The binder covers a surface of a BACON domain-containing protein from Bacteroidales that comprises a short helix, several strands and their adjoining loops, with hydrophobic side chains set among charged ones. The starting design, an 83-residue minibinder, meets this surface mainly through its helices 2 and 4.

Target sequence: MKRLNFFKLLSLVMFSIFSSCSTPSFEETIDGKQSDTIGLSINDTTVDSNGKQLTATTQGMNWKFSEIYDNSKMIEFDNQTTLPFSINGEWFSIVKQSETKFAINVSPNKTGKCRVLEIVMVDRNYSCRLNISQNK

Starting binder sequence: DEKIDIFIERAEEKLKKKFPDLAGAALNRARRALNLAEGNPEREEYRKKMEEIFSQPEVTKKEFLKFMKYLHEFVLMLKRMKQ

Folding the sequences together gives this model.
């Protein structure tokens, strides 16, 4: 009993040290802790008003685009049956070039307002969310 | 609680045949969001909105996207209230 509690306490301390002693983000709370089966090469990015092309790679081969938002507006797109596969919005295009690679093209921003592209990718129970913000 | 479990089980049964690649993450998120919303006055309304989509014998792509849209709105509402 006392020896078991000591090992539990020691394991908890070791886990806390390696696990970053911070409160889980809202996103972790909503999505839960899942193994990252996608391994996305880029994180949330802010681009200037001139536009930019971004290239992303993944470690996983089995993911799909699930949701695309232009700010808060959901963009509908066709089934992902062939490659290359394109999703086009008013100011962006996304081209999945292979099972492990896609490009994002962001047009120049002439609206005078910041805008955000949200890309959601899923592999079974795991989801990955990428935000591309563009300055005004 | 029990209503959430019934909803998720019904939704999973209808989605895994037609949207097997996308359903898992969506249902995991829906279950967790509803559980996080315990005591929230709008929880029951959102559960009913999402559940009504699965009252049909088949779930089309448009209905699945509507479910995803309701879930997205619900999560955003919860995030705003946590600030």
């Amino acid at each position: 009993m006392k020896r078991l509690n000591f090992f539990k306490l020691l394991s908890l301390v070791m886990f806390s040290i390696f696990s970053s002693c911070s409160t889980p983000s809202f996103e972790e709370t909503i999505d839960g802790k899942q193994s990252d089966t996608i391994g996305l090469s880029i994180n949330d990015t802010t681009v200037d008003s001139n536009g930019k092309q971004l290239t992303a790679t993944t470690q996983g081969m089995n993911w799909k685009f699930s949701e695309i938002y232009d700010n808060s507006k959901m963009i509908e797109f066709d089934n992902q049956t062939t490659l290359p596969f394109s999703i086009n919005g008013e100011w962006f295009s996304i081209v999945k070039q292979s099972e492990t690679k896609f490009a994002i093209n962001v047009s120049p921003n002439k609206t005078g307002k910041c805008r955000v592209l949200e890309i959601v990718m899923v592999d079974r129970n795991y989801s990955c969310r990428l935000n591309i913000s563009q300055n005004k | 609680d029990e209503k959430i479990d019934i909803f998720i089980e019904r939704a999973e049964e209808k989605l895994k045949k037609k949207f097997p690649d996308l359903a898992g993450a969506a249902l995991n998120r829906a279950r967790r969001a509803l559980n996080l919303a315990e005591g929230n006055p709008e929880r029951e309304e959102y559960r009913k909105k999402m559940e009504e989509i699965f009252s049909q014998p088949e779930v089309t792509k448009k209905e699945f996207l509507k479910f995803m849209k309701y879930l997205h709105e619900f999560v955003l509402m919860l995030k705003r209230m946590k600030q």

Every structure and outcome here comes from computation, and none from measurement. Each candidate edits the parent sequence, meaning the best binder so far, and replaces it only if predicted to bind better.

## Candidate 1: His72

Valine in place of His72 is predicted to weaken binding greatly. The histidine, on helix 4, rests against target Tyr69, whereas the candidate has no reliable bound structure. A short, branched valine probably cannot replace the contact between two rings.

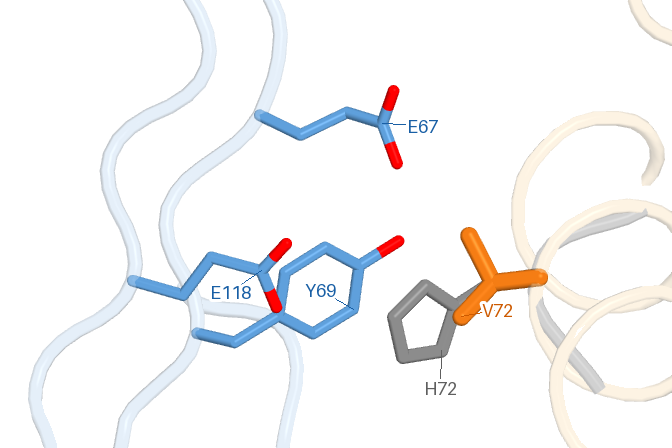
Valine (orange) in place of His72 (gray), overlaid on the parent's pose, with target Glu67, Tyr69 and Glu118 (blue). Dashes in these pictures mark polar contacts in a single prediction; a bond that most other predictions lack is treated as absent in the text.

## Candidate 2: Lys61

With glutamate in place of Lys61, predicted binding weakens sharply. This helix 4 lysine hydrogen-bonds to target Asn79 and the backbone of target Phe77. The candidate cannot be placed confidently, but glutamate cannot donate such bonds and may be repelled by target Asp78.

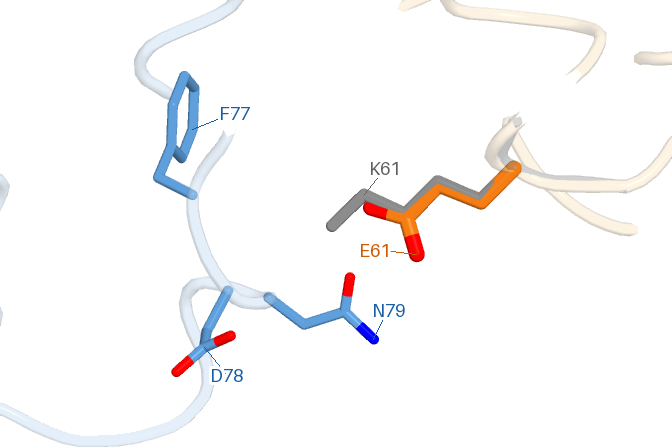
Glutamate in place of Lys61, overlaid on the parent's pose, with target Phe77, Asp78 and Asn79.

## Candidate 3: Ser55

Aspartate in place of Ser55 is predicted to strengthen binding and is carried forward. Neither residue at this loop position touches the target consistently. Elsewhere, binder Lys69 gains contact with target Met74, while binder Arg29 and Lys61 lose interactions. These shifts do not explain the gain.

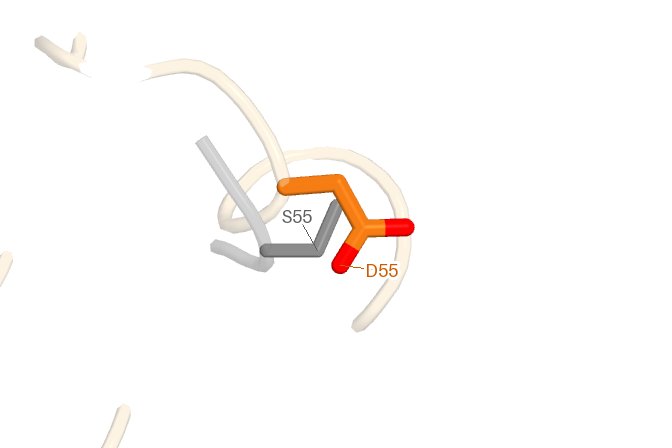
Aspartate in place of Ser55, with the old binder overlaid on the new pose and no target residue close enough to draw.

## Candidate 4: Met68

Phenylalanine in place of Met68 is predicted to weaken binding severely. The methionine, on helix 4, lies against target Glu67. No dependable pose emerges for the candidate, perhaps because a rigid ring fits poorly against this polar strand.

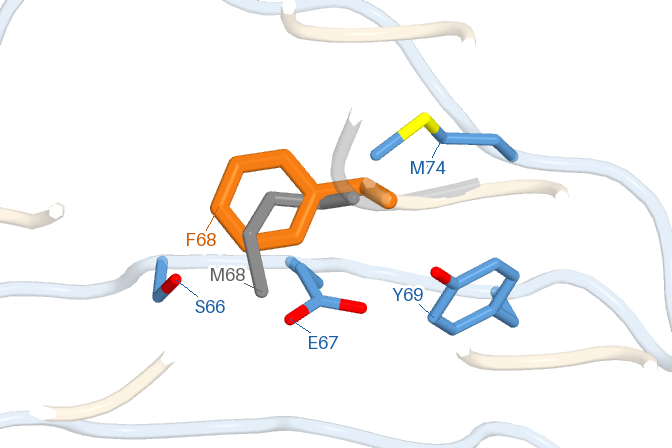
Phenylalanine in place of Met68, with target Ser66, Glu67, Tyr69 and Met74.

## Candidate 5: Arg29

Predicted binding is far weaker with methionine in place of Arg29. On helix 2, the arginine contacts target Ile30 and forms a salt bridge with target Asp31, despite the nearby positive charge of target Arg129. The candidate's pose is uncertain, but losing the bridge plausibly outweighs any relief from repulsion.

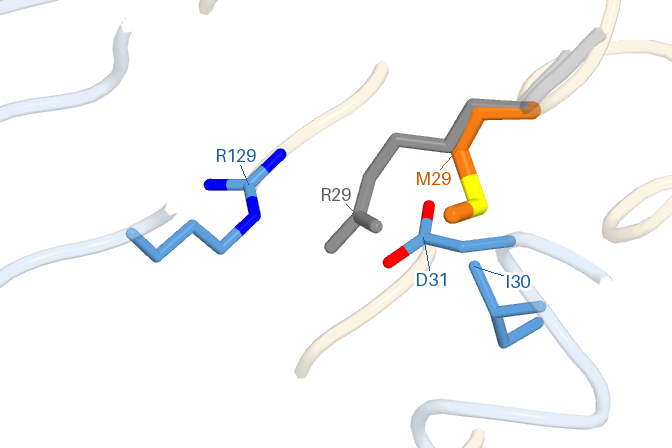
Methionine in place of Arg29, overlaid on the parent's pose, with target Ile30, Asp31 and Arg129.

## Candidate 6: Asp1 and Met68

Serine in place of Asp1 and glutamine in place of Met68 are together predicted to strengthen binding, and both enter the parent sequence. The binder's first residue has no lasting target contact in either form. Gln68 stays against target Glu67 and adds a hydrogen bond to target Ser66, while binder His72 gains one to target Glu118 and helix 2 loses some contacts. Glutamine seems the likelier contributor, although this pair cannot separate the edits.

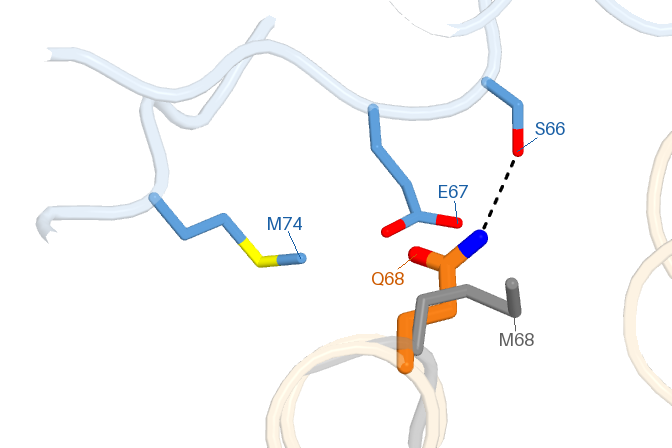
Glutamine in place of Met68, with target Ser66, Glu67 and Met74.

## Candidate 7: Arg32 and Ala33

Combining glutamine in place of Arg32 with isoleucine in place of Ala33 is predicted to weaken binding greatly. The arginine on helix 2 lies along target Ile30, Asp31 and Gly32, whereas glutamine only grazes the first two. Isoleucine loses alanine's faint contact with target Ile30, from which binder Arg29 also disengages. Looser packing on the target helix may explain the loss, but neither edit can be singled out.

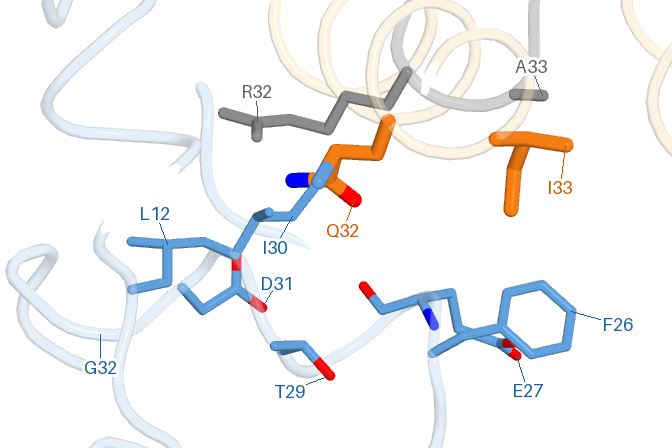
Glutamine in place of Arg32 and isoleucine in place of Ala33, with target residues including Ile30, Asp31 and Gly32.

## Candidate 8: Gln68 and Lys69

Arginine in place of Gln68, with proline in place of Lys69, weakens predicted binding drastically. The glutamine bonds to target Ser66, while the lysine only brushes target Tyr69 and Met74. Arginine may crowd the site and proline may distort helix 4, but no trustworthy pose is available to support either reading.

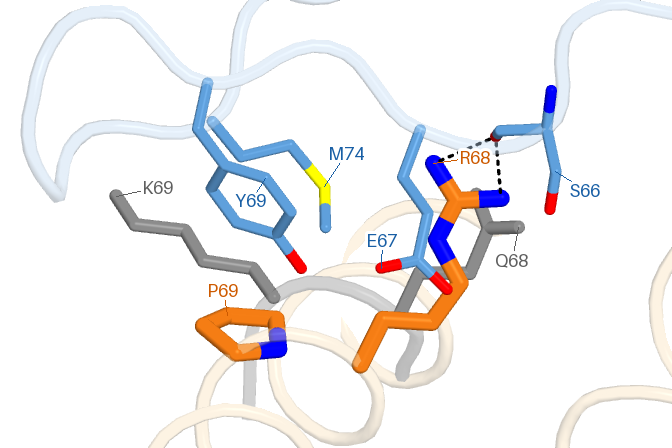
Arginine in place of Gln68 and proline in place of Lys69, with target Ser66, Glu67, Tyr69 and Met74.

## Candidate 9: Arg29 and Lys69

Isoleucine in place of Arg29 and tyrosine in place of Lys69 are predicted to weaken binding severely. The bound arrangement is unresolved. Like methionine, isoleucine cannot keep the salt bridge to target Asp31, though a bulky tyrosine at the interface margin may also contribute.

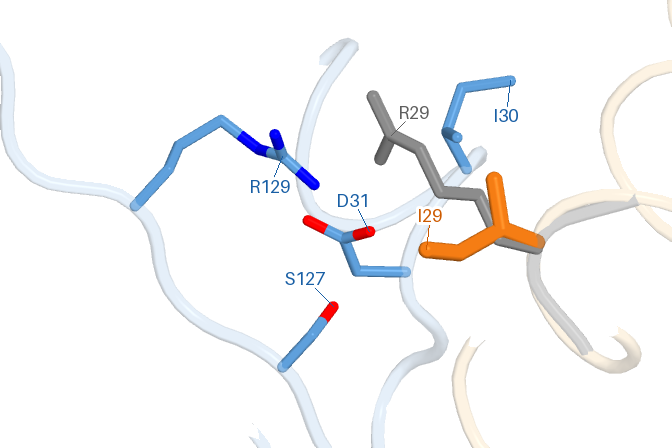
Isoleucine in place of Arg29, overlaid on the parent's pose, with target Ile30, Asp31, Ser127 and Arg129.

## Candidate 10: Arg29 and Phe74

With lysine in place of Arg29 and leucine in place of Phe74, binding is predicted to weaken. Lysine still contacts target Ile30 but pairs with target Glu67 instead of Asp31, and binder Leu36 loses contact with that isoleucine. Position 74, on helix 4, has no consistent target contact either way, although an effect on the binder's fold remains possible.

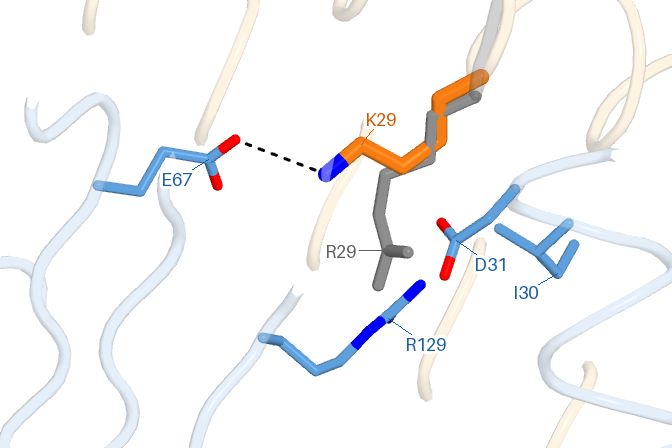
Lysine in place of Arg29, with target Ile30, Asp31, Glu67 and Arg129.

## Candidate 11: Gly24

Arginine in place of Gly24 is predicted to weaken binding. The helix 2 glycine scarcely reaches target Arg124 and Asn125, whereas arginine lies against both. New hydrogen bonds form nearby, but binder Ala25 loses contact with target Asn125, and binder Arg32 with target Gly32. This mixed exchange leaves the decline unexplained.

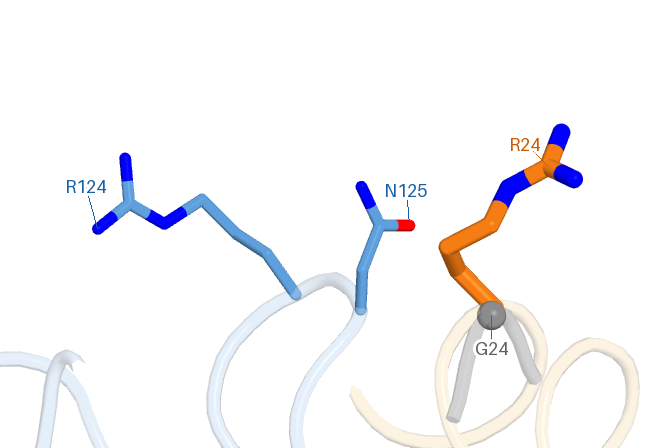
Arginine in place of Gly24, with target Arg124 and Asn125.

## Candidate 12: Lys79

Binding is expected to weaken with tyrosine in place of Lys79. Both side chains reach from helix 4 to target Phe26, but only lysine forms a salt bridge with target Glu27. Binder Val75 also loses contact with that phenylalanine, so the cost may involve both charge and packing.

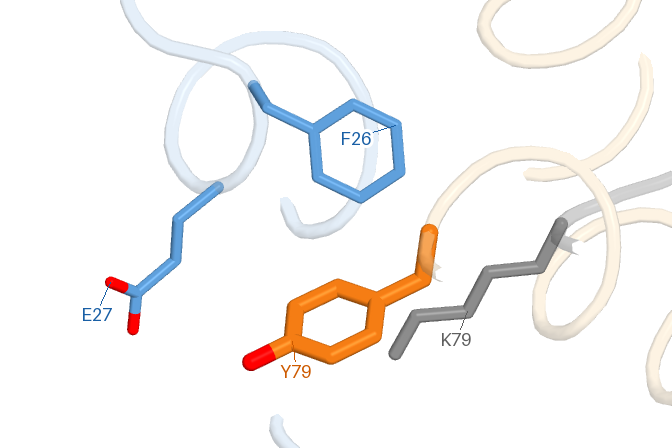
Tyrosine in place of Lys79, with target Phe26 and Glu27.

## Candidate 13: Gln68

Restoring methionine in place of Gln68 is predicted to weaken binding. Contact with target Glu67 persists, but the hydrogen bond to target Ser66 disappears. Because binder Ser1 remains, this reversal isolates a benefit from glutamine, probably arising from its polar amide.

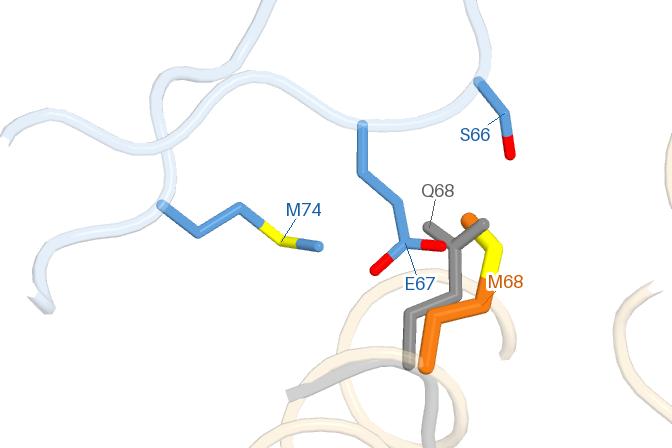
Methionine in place of Gln68, with target Ser66, Glu67 and Met74.

## Candidate 14: Arg29

Aspartate in place of Arg29 greatly weakens predicted binding. The candidate has no well-defined pose. The edit replaces the salt-bridge partner of target Asp31 with another acid, presumably turning attraction into repulsion.

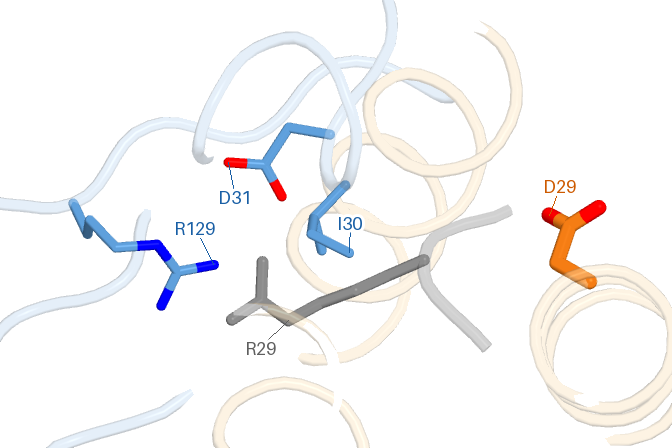
Aspartate in place of Arg29, overlaid on the parent's pose, with target Ile30, Asp31 and Arg129.

## Candidate 15: Leu36

Isoleucine in place of Leu36 is predicted to strengthen binding and joins the parent sequence. This helix 2 position keeps its contacts with target Thr29 and Ile30 but gives up target Phe26. Meanwhile, binder Asn28 and Arg32 gain hydrogen bonds to the backbone of the target helix. Branching closer to the main chain may let the two helices settle together more favorably.

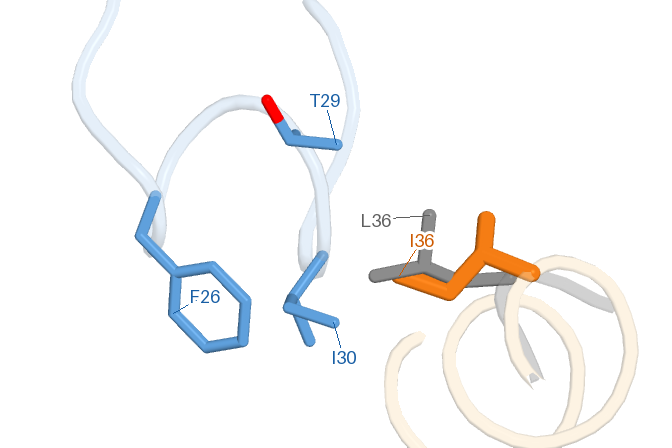
Isoleucine in place of Leu36, with target Phe26, Thr29 and Ile30.

## Candidate 16: Leu22

Glutamine in place of Leu22 leaves predicted binding essentially unchanged and is not retained. The helix 2 leucine rests on target Ser66, whereas glutamine hydrogen-bonds to it and touches target Val122. Losses elsewhere, including the bond from binder Arg32 to the backbone of target Ile30, may offset these gains.

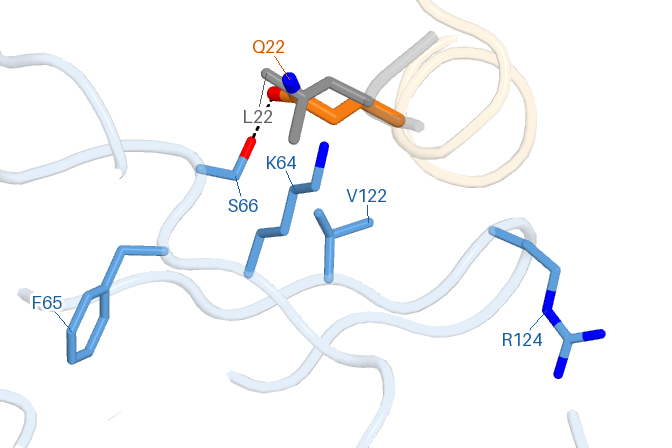
Glutamine in place of Leu22, with target residues including Ser66, Val122 and Arg124.

## Candidate 17: Ala33

With serine in place of Ala33, predicted binding stays about the same, and the parent sequence stands. Both residues only skim target Ile30. Contacts shift at binder Asn28 and Arg32, but either small side chain appears acceptable here.

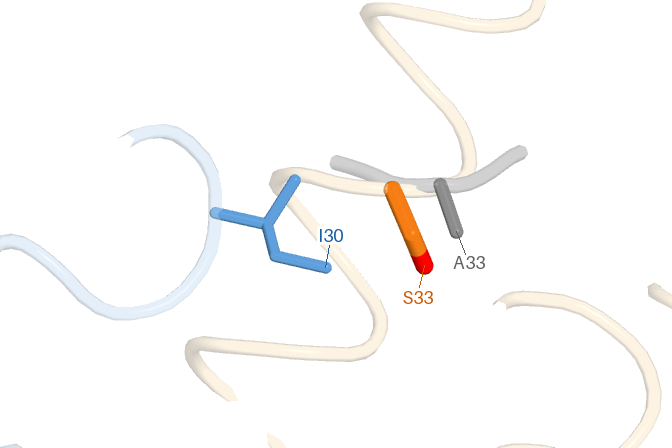
Serine in place of Ala33, with target Ile30.

## Candidate 18: Arg29

Lysine in place of Arg29, now on its own, is predicted to weaken binding sharply. The salt bridge again moves from target Asp31 to target Glu67, and binder Asn28 and Arg32 lose bonds to the target backbone. Positive charge alone seems insufficient: all the replacements at this position are consistent with a need for arginine's reach and broad guanidinium group to engage target Asp31.

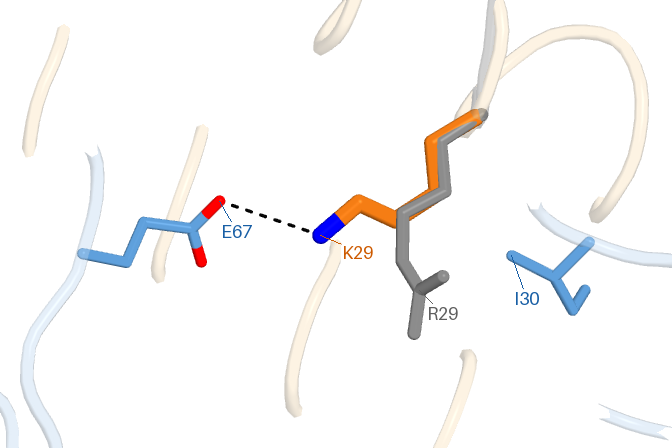
Lysine in place of Arg29, with the old binder overlaid on the new pose beside target Ile30 and Glu67.

## Candidate 19: Asn28 and Lys69

Histidine in place of Asn28 and arginine in place of Lys69 together make little difference to predicted binding, and neither is kept. Histidine trades a bond to the backbone of target Asp31 for contact with target Asn125. The new arginine engages target Met74 more fully, while binder Arg32 loses packing against target Asp31 and Gly32. These changes may cancel.

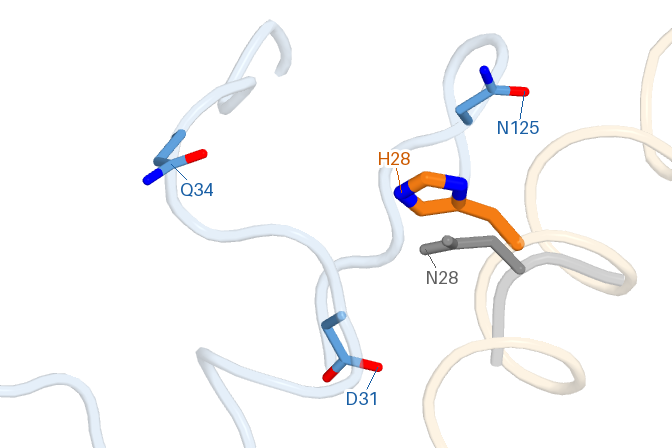
Histidine in place of Asn28, with target Asp31, Gln34 and Asn125.

## The resulting interface

Candidate 15 is the best overall, carrying Ser1, Ile36, Asp55 and Gln68. Its interface is modelled with confidence, and it is predicted to bind far more strongly than the starting design.

Final binder sequence: SEKIDIFIERAEEKLKKKFPDLAGAALNRARRALNIAEGNPEREEYRKKMEEIFDQPEVTKKEFLKFQKYLHEFVLMLKRMKQ

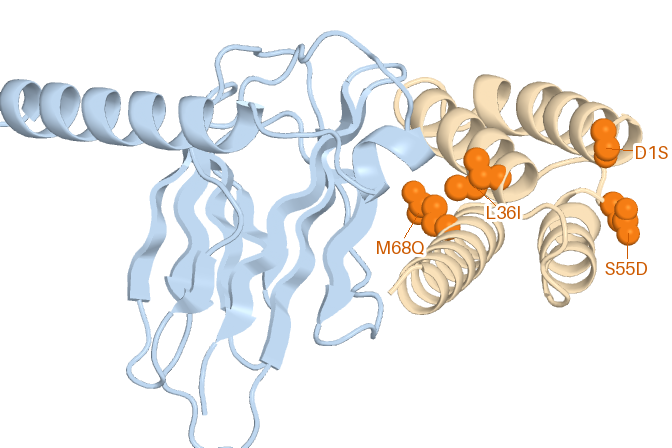
The final complex, with the target pale blue, the binder pale orange and side chains that differ from the start as orange spheres.

On binder helix 2, the predictions favor arginine at position 29 to pair with target Asp31, and isoleucine at 36 against target Thr29 and Ile30. Binder Arg32 bonds to the backbone of the same target helix, although its contribution is not isolated. Small residues suit positions 24 and 33.

On helix 4, they favor lysine at 61 near target Phe77 and Asp78, glutamine at 68 for target Ser66, histidine at 72 for target Tyr69 and Glu118, and lysine at 79 for target Glu27. Binder Leu65, Val75 and Leu78, never edited, supply hydrophobic contacts. Aspartate at loop position 55 is also favored, for no evident structural reason.

The predictions argue against replacing binder Arg29, even with lysine, reversing the charge at 61, or shortening 72 to valine. They also disfavor arginine at 24, phenylalanine at 68 and tyrosine at 79. Overall, they favor well-matched polar partners around the hydrophobic contacts over added bulk.